Target, a HicB-like antitoxin domain-containing protein from Bacilli: MLLTYPAIFFMTENETSIPYYIVFPDVGGVGTQGEDISDGMAMASDYLGLMLADLLEHNQTLPVPSKINKVDIAHVAAQAEIPYQLEESFVTLVSVKIDEYLSMNEPKKKTLTIPKWADKLGMDLRINFSQTLVEAIVEKAQKGQ

Starting design, a 69-residue minibinder: QKALRALLLEFIAQFRPLYKEVKKEWRAARKEGRRRTARLIRKLMILLLILLARAYIRALRRERRRRRR

In silico complex, binder last:
Amino acid sequence: MLLTYPAIFFMTENETSIPYYIVFPDVGGVGTQGEDISDGMAMASDYLGLMLADLLEHNQTLPVPSKINKVDIAHVAAQAEIPYQLEESFVTLVSVKIDEYLSMNEPKKKTLTIPKWADKLGMDLRINFSQTLVEAIVEKAQKGQ
Amino acid sequence: QKALRALLLEFIAQFRPLYKEVKKEWRAARKEGRRRTARLIRKLMILLLILLARAYIRALRRERRRRRR
Repeated sequence: MLLTYPAIFFMTENETSIPYYIVFPDVGGVGTQGEDISDGMAMASDYLGLMLADLLEHNQTLPVPSKINKVDIAHVAAQAEIPYQLEESFVTLVSVKIDEYLSMNEPKKKTLTIPKWADKLGMDLRINFSQTLVEAIVEKAQKGQ
Repeated sequence: QKALRALLLEFIAQFRPLYKEVKKEWRAARKEGRRRTARLIRKLMILLLILLARAYIRALRRERRRRRR
């Protein structure tokens, strides 16, 4: 299942080989870092996947992702108390296949009863019933119920 | 001091490749169905990410303090 959250790539003022500091405003914790945009994206995807999987496996709700246009770089930077170059910093979307990070990924058989109309509709649309159920469960975890 | 900042940056430079190698082992364990091993490696990945991030932030904040002098 694909989960997507906005991240801020802060270009720091340092002359380091690791110039990007990366934060997810909706996901707690310290964030991560990157050597360039490609490395930063890979590190950010791992951070997101590991943090969200940890929340799910500890029966915690997932944060609701902010709209990308509502992310305030300056506000987040002020809270982090870090130097950064606004002109080189940006907000982007980071997606992760959460299944790849979960440790309890073994399939478990569930026996369910649904109305005949729902069964027929799902078969006519060629819906994957198991995947649809898992997606719905994750959406409820994001909404807090 | 400059020596501590340099040490933190060197730590980050050495542990970033370690994290990437640990991730390769994690992917291999998952593909081979070694579930207990994959769970342990995943915990190590989380710890390494947190450790790297804390060192990075500390180095950034030390640079800011140095410039204010």

The site combined an acidic stretch of target helix (D39, D46, E57) with hydrophobic side chains (M43, Y47, L50), strands carrying Y21 and Q33, and surrounding loops. The binder lay across it with two helices. The first ran from target I18 past D39 and D46 to E100, and the second returned from target E106 over L50 and Y21 to E81 and P83. All structures and binding effects described here were predicted by computation, and none was measured.

The first variant carried R39H+R42W, and its predicted target binding was greatly diminished. Binder R42 had rested on target L50, formed a salt bridge with E57 and hydrogen-bonded to the Y101 backbone. W42 kept the L50 and backbone contacts and reached target A53 and D54, but could not pair with E57, while H39 only grazed target S103, on which the arginine had packed. Extra hydrophobic surface apparently did not make up for what the arginines had offered.

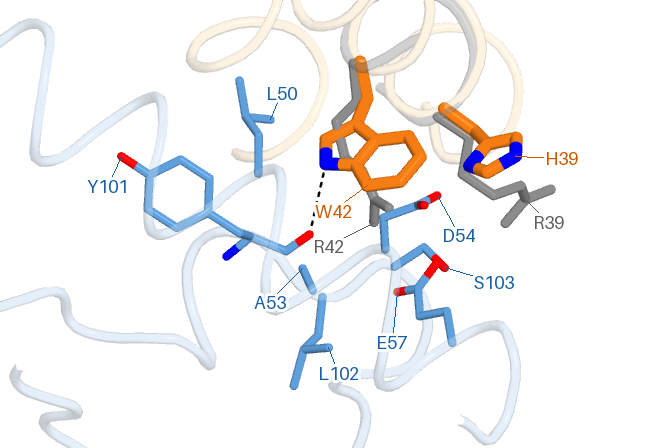
R42W and R39H near target L50, E57, Y101 and S103, with old side chains in gray, new ones in orange and target residues in blue. The close-ups each come from a single predicted structure, whose polar contacts are dashed; some don't hold up in repeat predictions, and the text doesn't count them.

When R16M+W26Y was made, predicted recognition of the target deteriorated sharply. Binder R16 had bridged target E35 and D39 and hydrogen-bonded to the Q33 backbone, and W26 had lain against target E100 and Y101. The variant could not be placed with confidence, so its contacts were unknown. Methionine has no charge and tyrosine has a smaller ring, so the first helix may have loosened in either place.

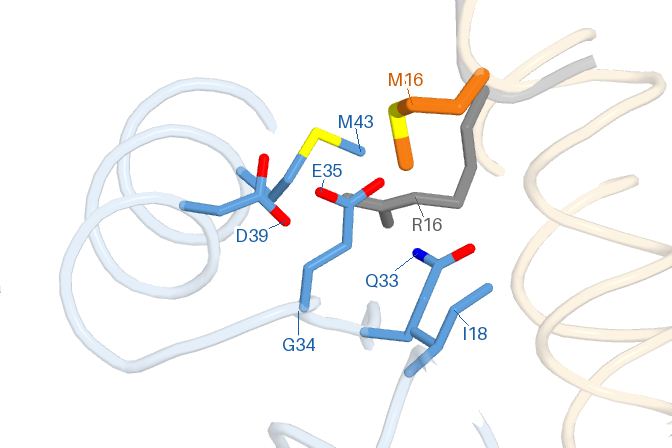
R16M near target Q33, E35 and D39, with the variant laid onto the earlier design's pose.

Relative to the parent sequence, K20S+R61K greatly weakened the modelled association. Binder S20 had no stable contact where lysine had paired with target D39. K61 traded a hydrogen bond to the target A80 backbone for a salt bridge with E81. Binder R16 also lost its hold on target I18 and the Q33 backbone, suggesting a disturbance along the first helix that the new charge pair did not offset.

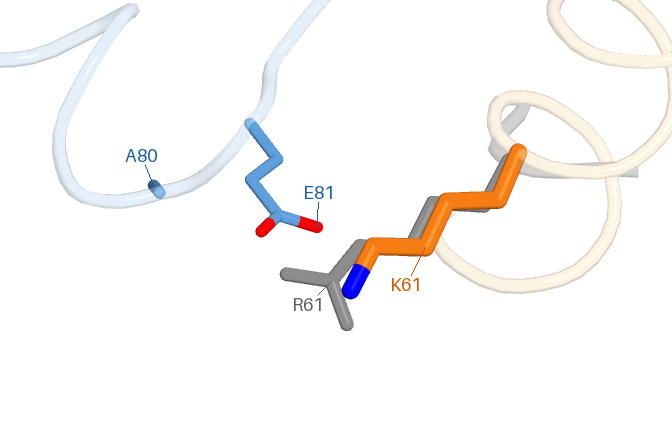
R61K beside target A80 and E81.

With L60I+R64A, predicted binding held steady. Binder I60 still lay on target T12 and also reached P83. A64 retained contact with P83 but gave up the arginine's salt bridge and backbone hydrogen bond to target E81. Binder R61 picked up a bond to that backbone, which may explain why the loss was tolerated.

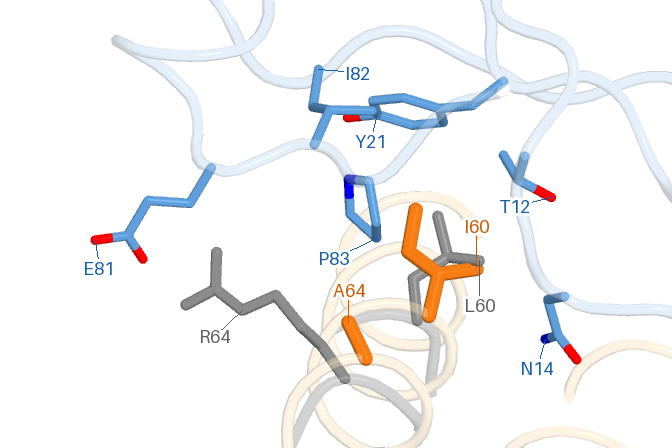
L60I and R64A near target T12, E81 and P83.

K23H+R30T on the binder sent computed binding far below that of the parent sequence. H23 replaced a salt bridge to target D46 with a hydrogen bond. Binder R30 had bonded to the backbone of target D99, E100 and L102, whereas T30 made no lasting contact. An arginine can reach several carbonyl oxygens at once, and threonine was probably too short, although the two mutations were not separated.

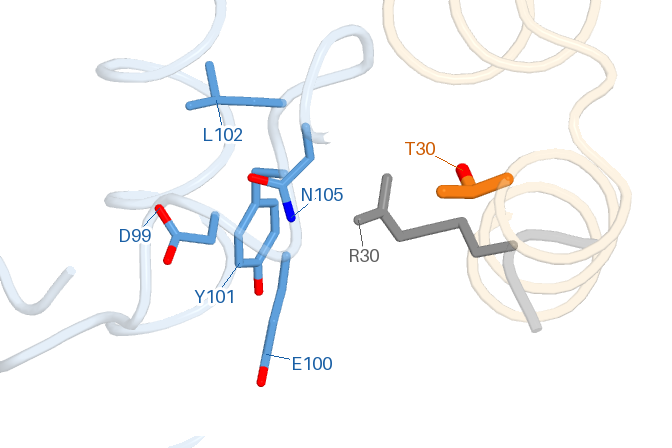
R30T beside target D99, E100, Y101 and L102.

With the parent sequence as the baseline, A13L+A53G raised predicted affinity. Binder L13 brushed target S17 and I18, where alanine had no stable contact. G53 gave up packing on target V30 and only skimmed the surface. Elsewhere, binder K20 gained target E35, I46 gained D54 and L60 gained Y21, while some other contacts lapsed. Removing a methyl group may have let the helix settle differently, but the contacts gave no clear explanation. Both mutations were carried into the new parent sequence.

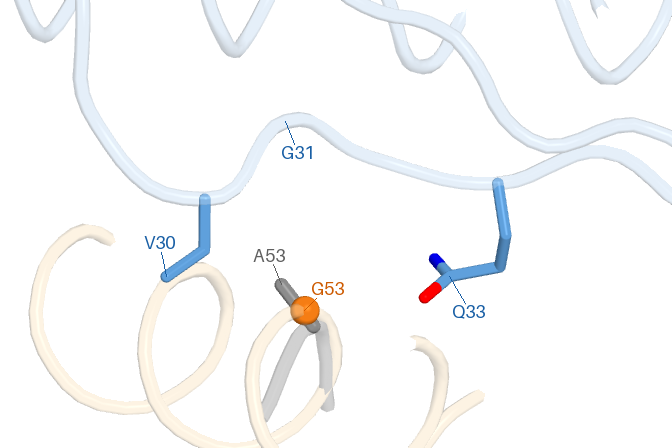
A53G facing target V30, G31 and Q33.

For mutant R5K+R42E, predicted target binding was diminished. Binder K5 barely reached target N14, to which the arginine had hydrogen-bonded. E42 still lay on target L50, but lost the Y101 backbone bond and put a negative charge next to E57. Turning a salt bridge into a repulsion was a plausible cause.

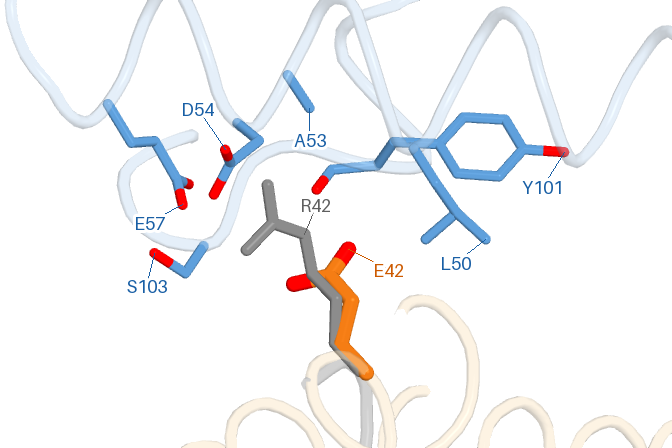
R42E near target L50, E57 and Y101.

Once Y19V+R64Q was introduced, modelled recognition deteriorated. Binder Y19 had covered target M43 and D46 and hydrogen-bonded to the latter. V19 kept none of this, and the neighbouring K20 lost its salt bridges to target E35 and D39. Binder Q64 moved from target E81 to P83. Since alanine had been tolerated at 64, the missing ring at 19 seemed the likelier problem.

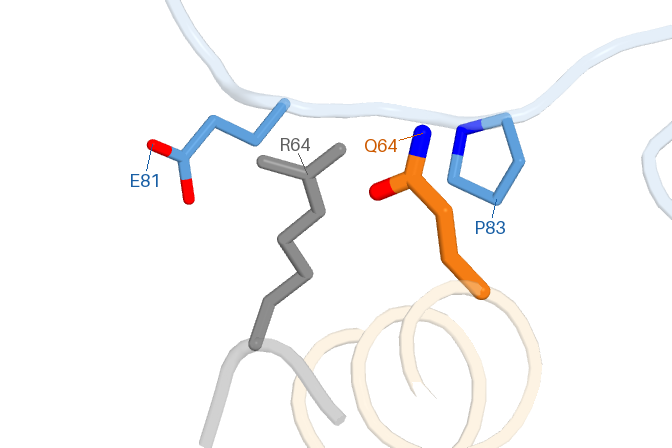
R64Q near target E81 and P83, with the old binder laid onto the new pose.

Compared with the parent sequence, Y56L+A59L did not appreciably alter the predicted association. Binder L56 stayed on target Y21 and Q33 but lost the tyrosine's hydrogen bonds to T12 and the I18 and P19 backbone. L59 only brushed target T16. New hydrogen bonds to target Q33, from binder R16 and the L52 backbone, may have compensated.

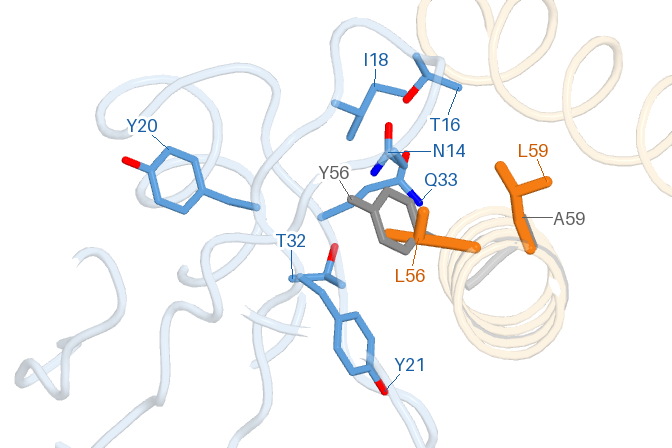
Y56L and A59L near target T16, I18, Y21 and Q33.

With Y19R+R42E, predicted binding weakened severely, and no reliable placement emerged. The variant removed the binder ring that covered target M43 and again reversed the charge facing target E57. An arginine at 19 might in principle have paired with target D46, but any such benefit did not rescue the combination.

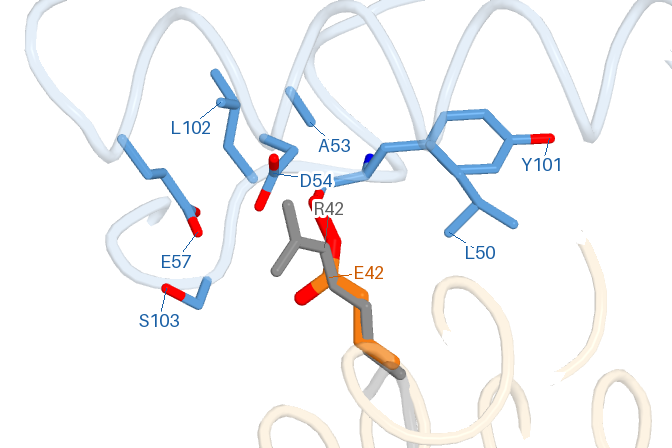
R42E with target L50, E57 and Y101.

R16A+L60H on the binder brought computed binding far down. A16 lost the salt bridges to target E35 and D39 and the packing on I18 and Q33. The more polar H60 kept none of the leucine's contacts with target T12, N14, Y21 and P83. The binder shifted on the target, and its K20 parted from D39. This fitted a need for arginine at 16, a hydrophobic side chain at 60, or both.

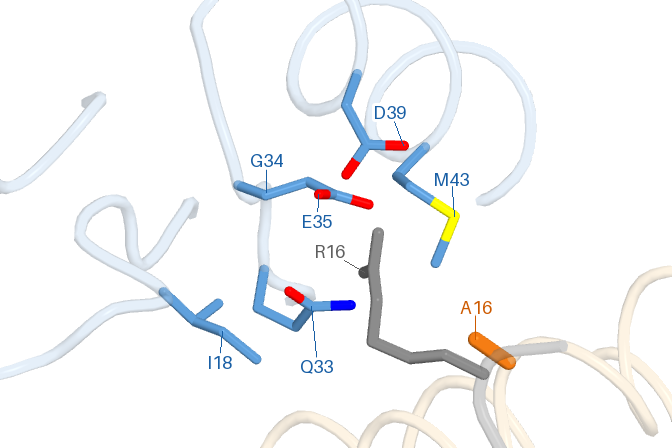
R16A near target I18, Q33, E35 and D39.

Taking the parent sequence as the baseline, Y19F+L60V kept predicted affinity about level. Binder F19 lost the hydrogen bond to target D46 but still covered M43 and D46, and also reached L50. V60 retained only target P83. Set beside the valine variant at 19, this suggested that the ring mattered more than its hydroxyl, and that position 60 could accept a smaller aliphatic residue.

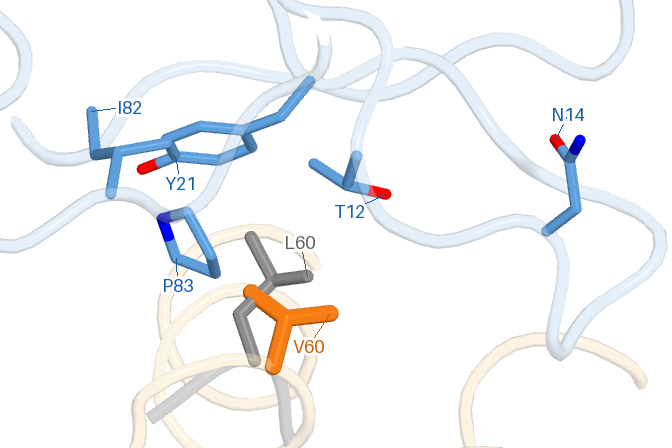
L60V near target T12, Y21 and P83.

In mutant K23A+R67T, predicted target binding was preserved. Binder A23 lost the salt bridge to target D46, but R27, one helical turn along, took it over. Position 67 had no stable contact before or after. The tolerance of alanine hinted that R30T had been the more costly part of K23H+R30T.

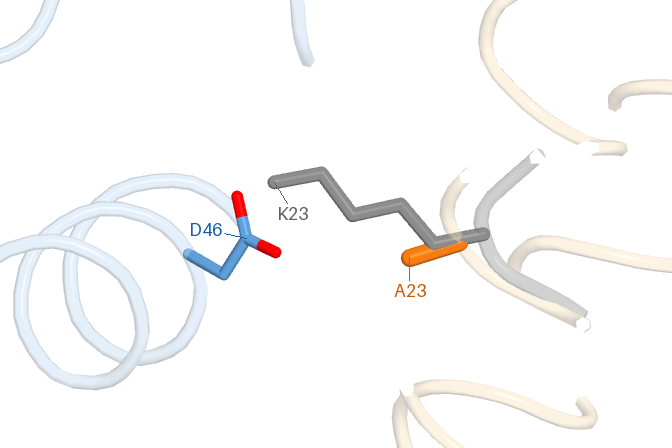
K23A opposite target D46.

After R5N+R39E, modelled recognition continued essentially unaltered. Binder N5 lost the hydrogen bond to target N14, and E39 barely met target S103. Both positions therefore looked peripheral, which pointed to position 42 as the likelier source of the losses with R39H+R42W and R5K+R42E.

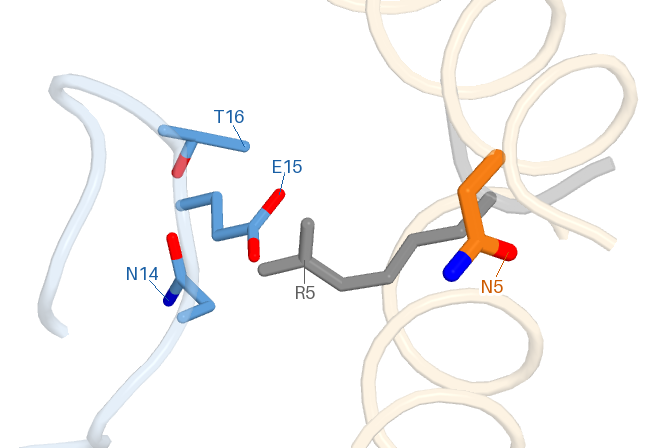
R5N near target N14, E15 and T16.

Relative to the parent sequence, L52I+A59Y strengthened the predicted association. Binder position 52 only grazed target Q33 with either side chain. Y59 packed against target N14 and T16, a loop that alanine had scarcely reached. Binder L60 and R64 also gained target I82 and Y56 gained Y20, although Y56 lost its hydrogen bond to T12. A broad ring probably covered the loop better than alanine or leucine, but its effect was not isolated. Both mutations were kept, and this variant became the parent sequence.

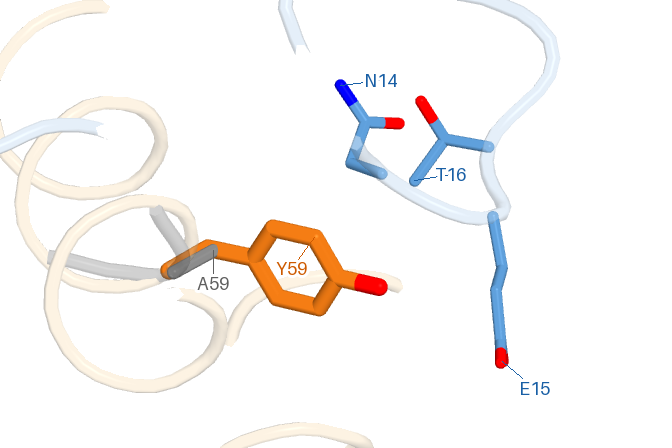
A59Y beside target N14, E15 and T16.

With R42K+R64Y, computed binding stayed level. Binder K42 reproduced the arginine's packing on target L50, its salt bridge to E57 and its hydrogen bonds to S103 and the Y101 backbone. Y64 lay on target E81, I82 and P83, as arginine had. A long, positive side chain appeared to be enough at 42.

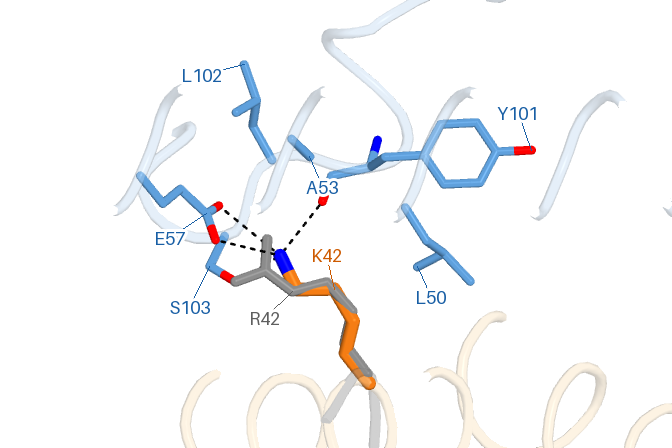
R42K near target L50, E57, Y101 and S103.

R42K+R64A on the binder left predicted binding flat against the parent sequence. K42 again kept the arginine's contacts, while A64 touched only target P83. This variant differed from the preceding one only at 64, so a large side chain there evidently added little.

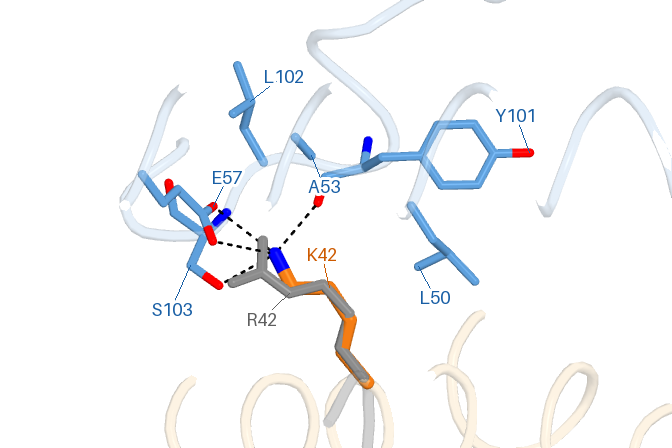
R42K with target L50, E57, Y101 and S103.

Judged against the parent sequence, L60I+E63L kept expected affinity at baseline. Binder I60 held target Y21 and I82 but released T12 and N14. L63 packed on target N14, which the glutamate had only brushed, while binder Y59 lost that contact. Packing on the loop seemed to have been redistributed without a net gain.

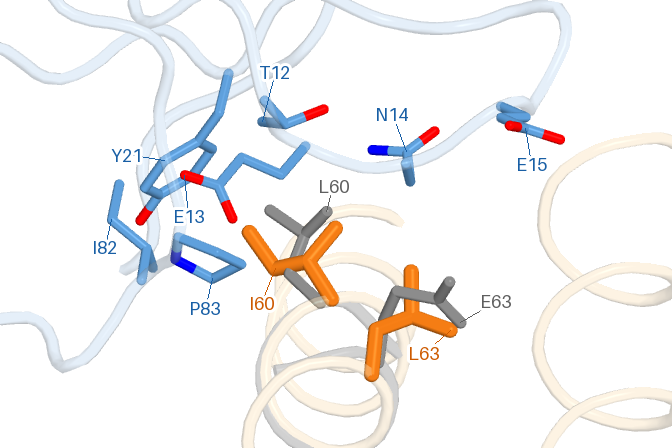
L60I and E63L near target T12, N14, Y21 and I82.

For mutant Y19E+R42A, predicted target binding was greatly diminished, and the binder could not be positioned reliably. E19 replaced the binder's ring with a carboxylate where it had faced target D46, while A42 had neither the reach nor the charge to engage target E57. Either change could have contributed.

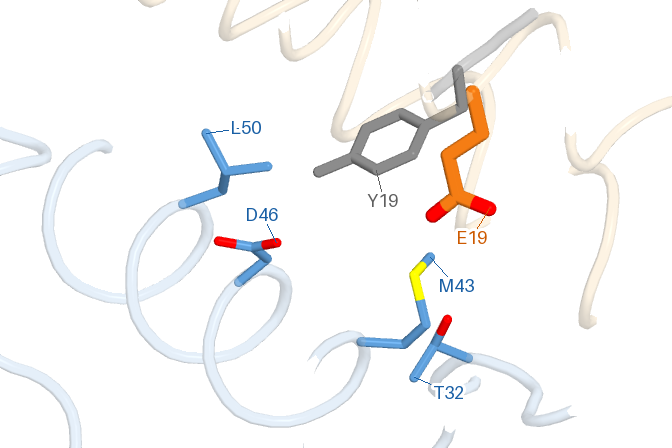
Y19E near target M43, D46 and L50.

The best design overall carried A13L+L52I+A53G+A59Y. It was predicted to bind better than the starting design, with a confidently modelled interface.

Final sequence: QKALRALLLEFILQFRPLYKEVKKEWRAARKEGRRRTARLIRKLMILLLILIGRAYIRYLRRERRRRRR

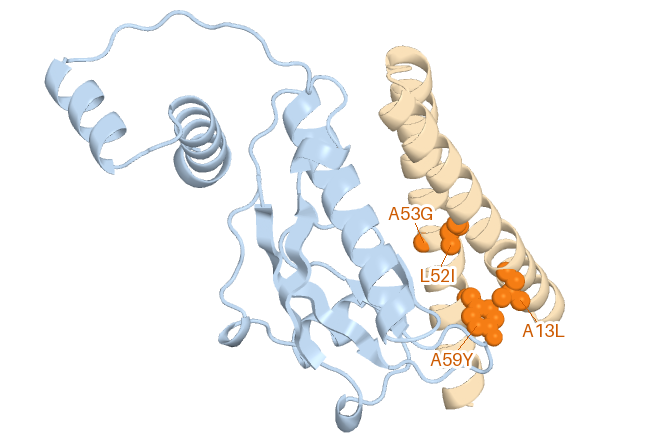
The final complex, with the target in pale blue, the binder in pale orange and side chains that differ from the start as orange spheres.

For this target, the predictions favored long, positive binder side chains facing the acidic residues: R16 and K20 at target E35 and D39, and arginine or lysine at 42, lying over target L50 to reach E57. They also favored an aromatic ring at binder 19 over target M43 and D46, and keeping W26 and R30 against the target segment from D99 to L102. Since mutations came in pairs, these assignments remained inferences.

On the second helix, binder M45, I46 and L49 covered target L50 and Y47, though they were never varied. The predictions favored an aliphatic residue at binder 60 and tolerated tyrosine or leucine at 56, over target Y21 and Q33. The gains came with L13 plus G53, and with I52 plus Y59, whose ring lay on target N14 and T16. Binder positions 5, 23, 39, 63, 64 and 67 accepted at least some substitutions. The changes to avoid, by these predictions, were removing the positive charge at 16, 20, 30 or 42, placing a carboxylate opposite target D46 or E57, losing the ring at 19, and putting histidine at 60.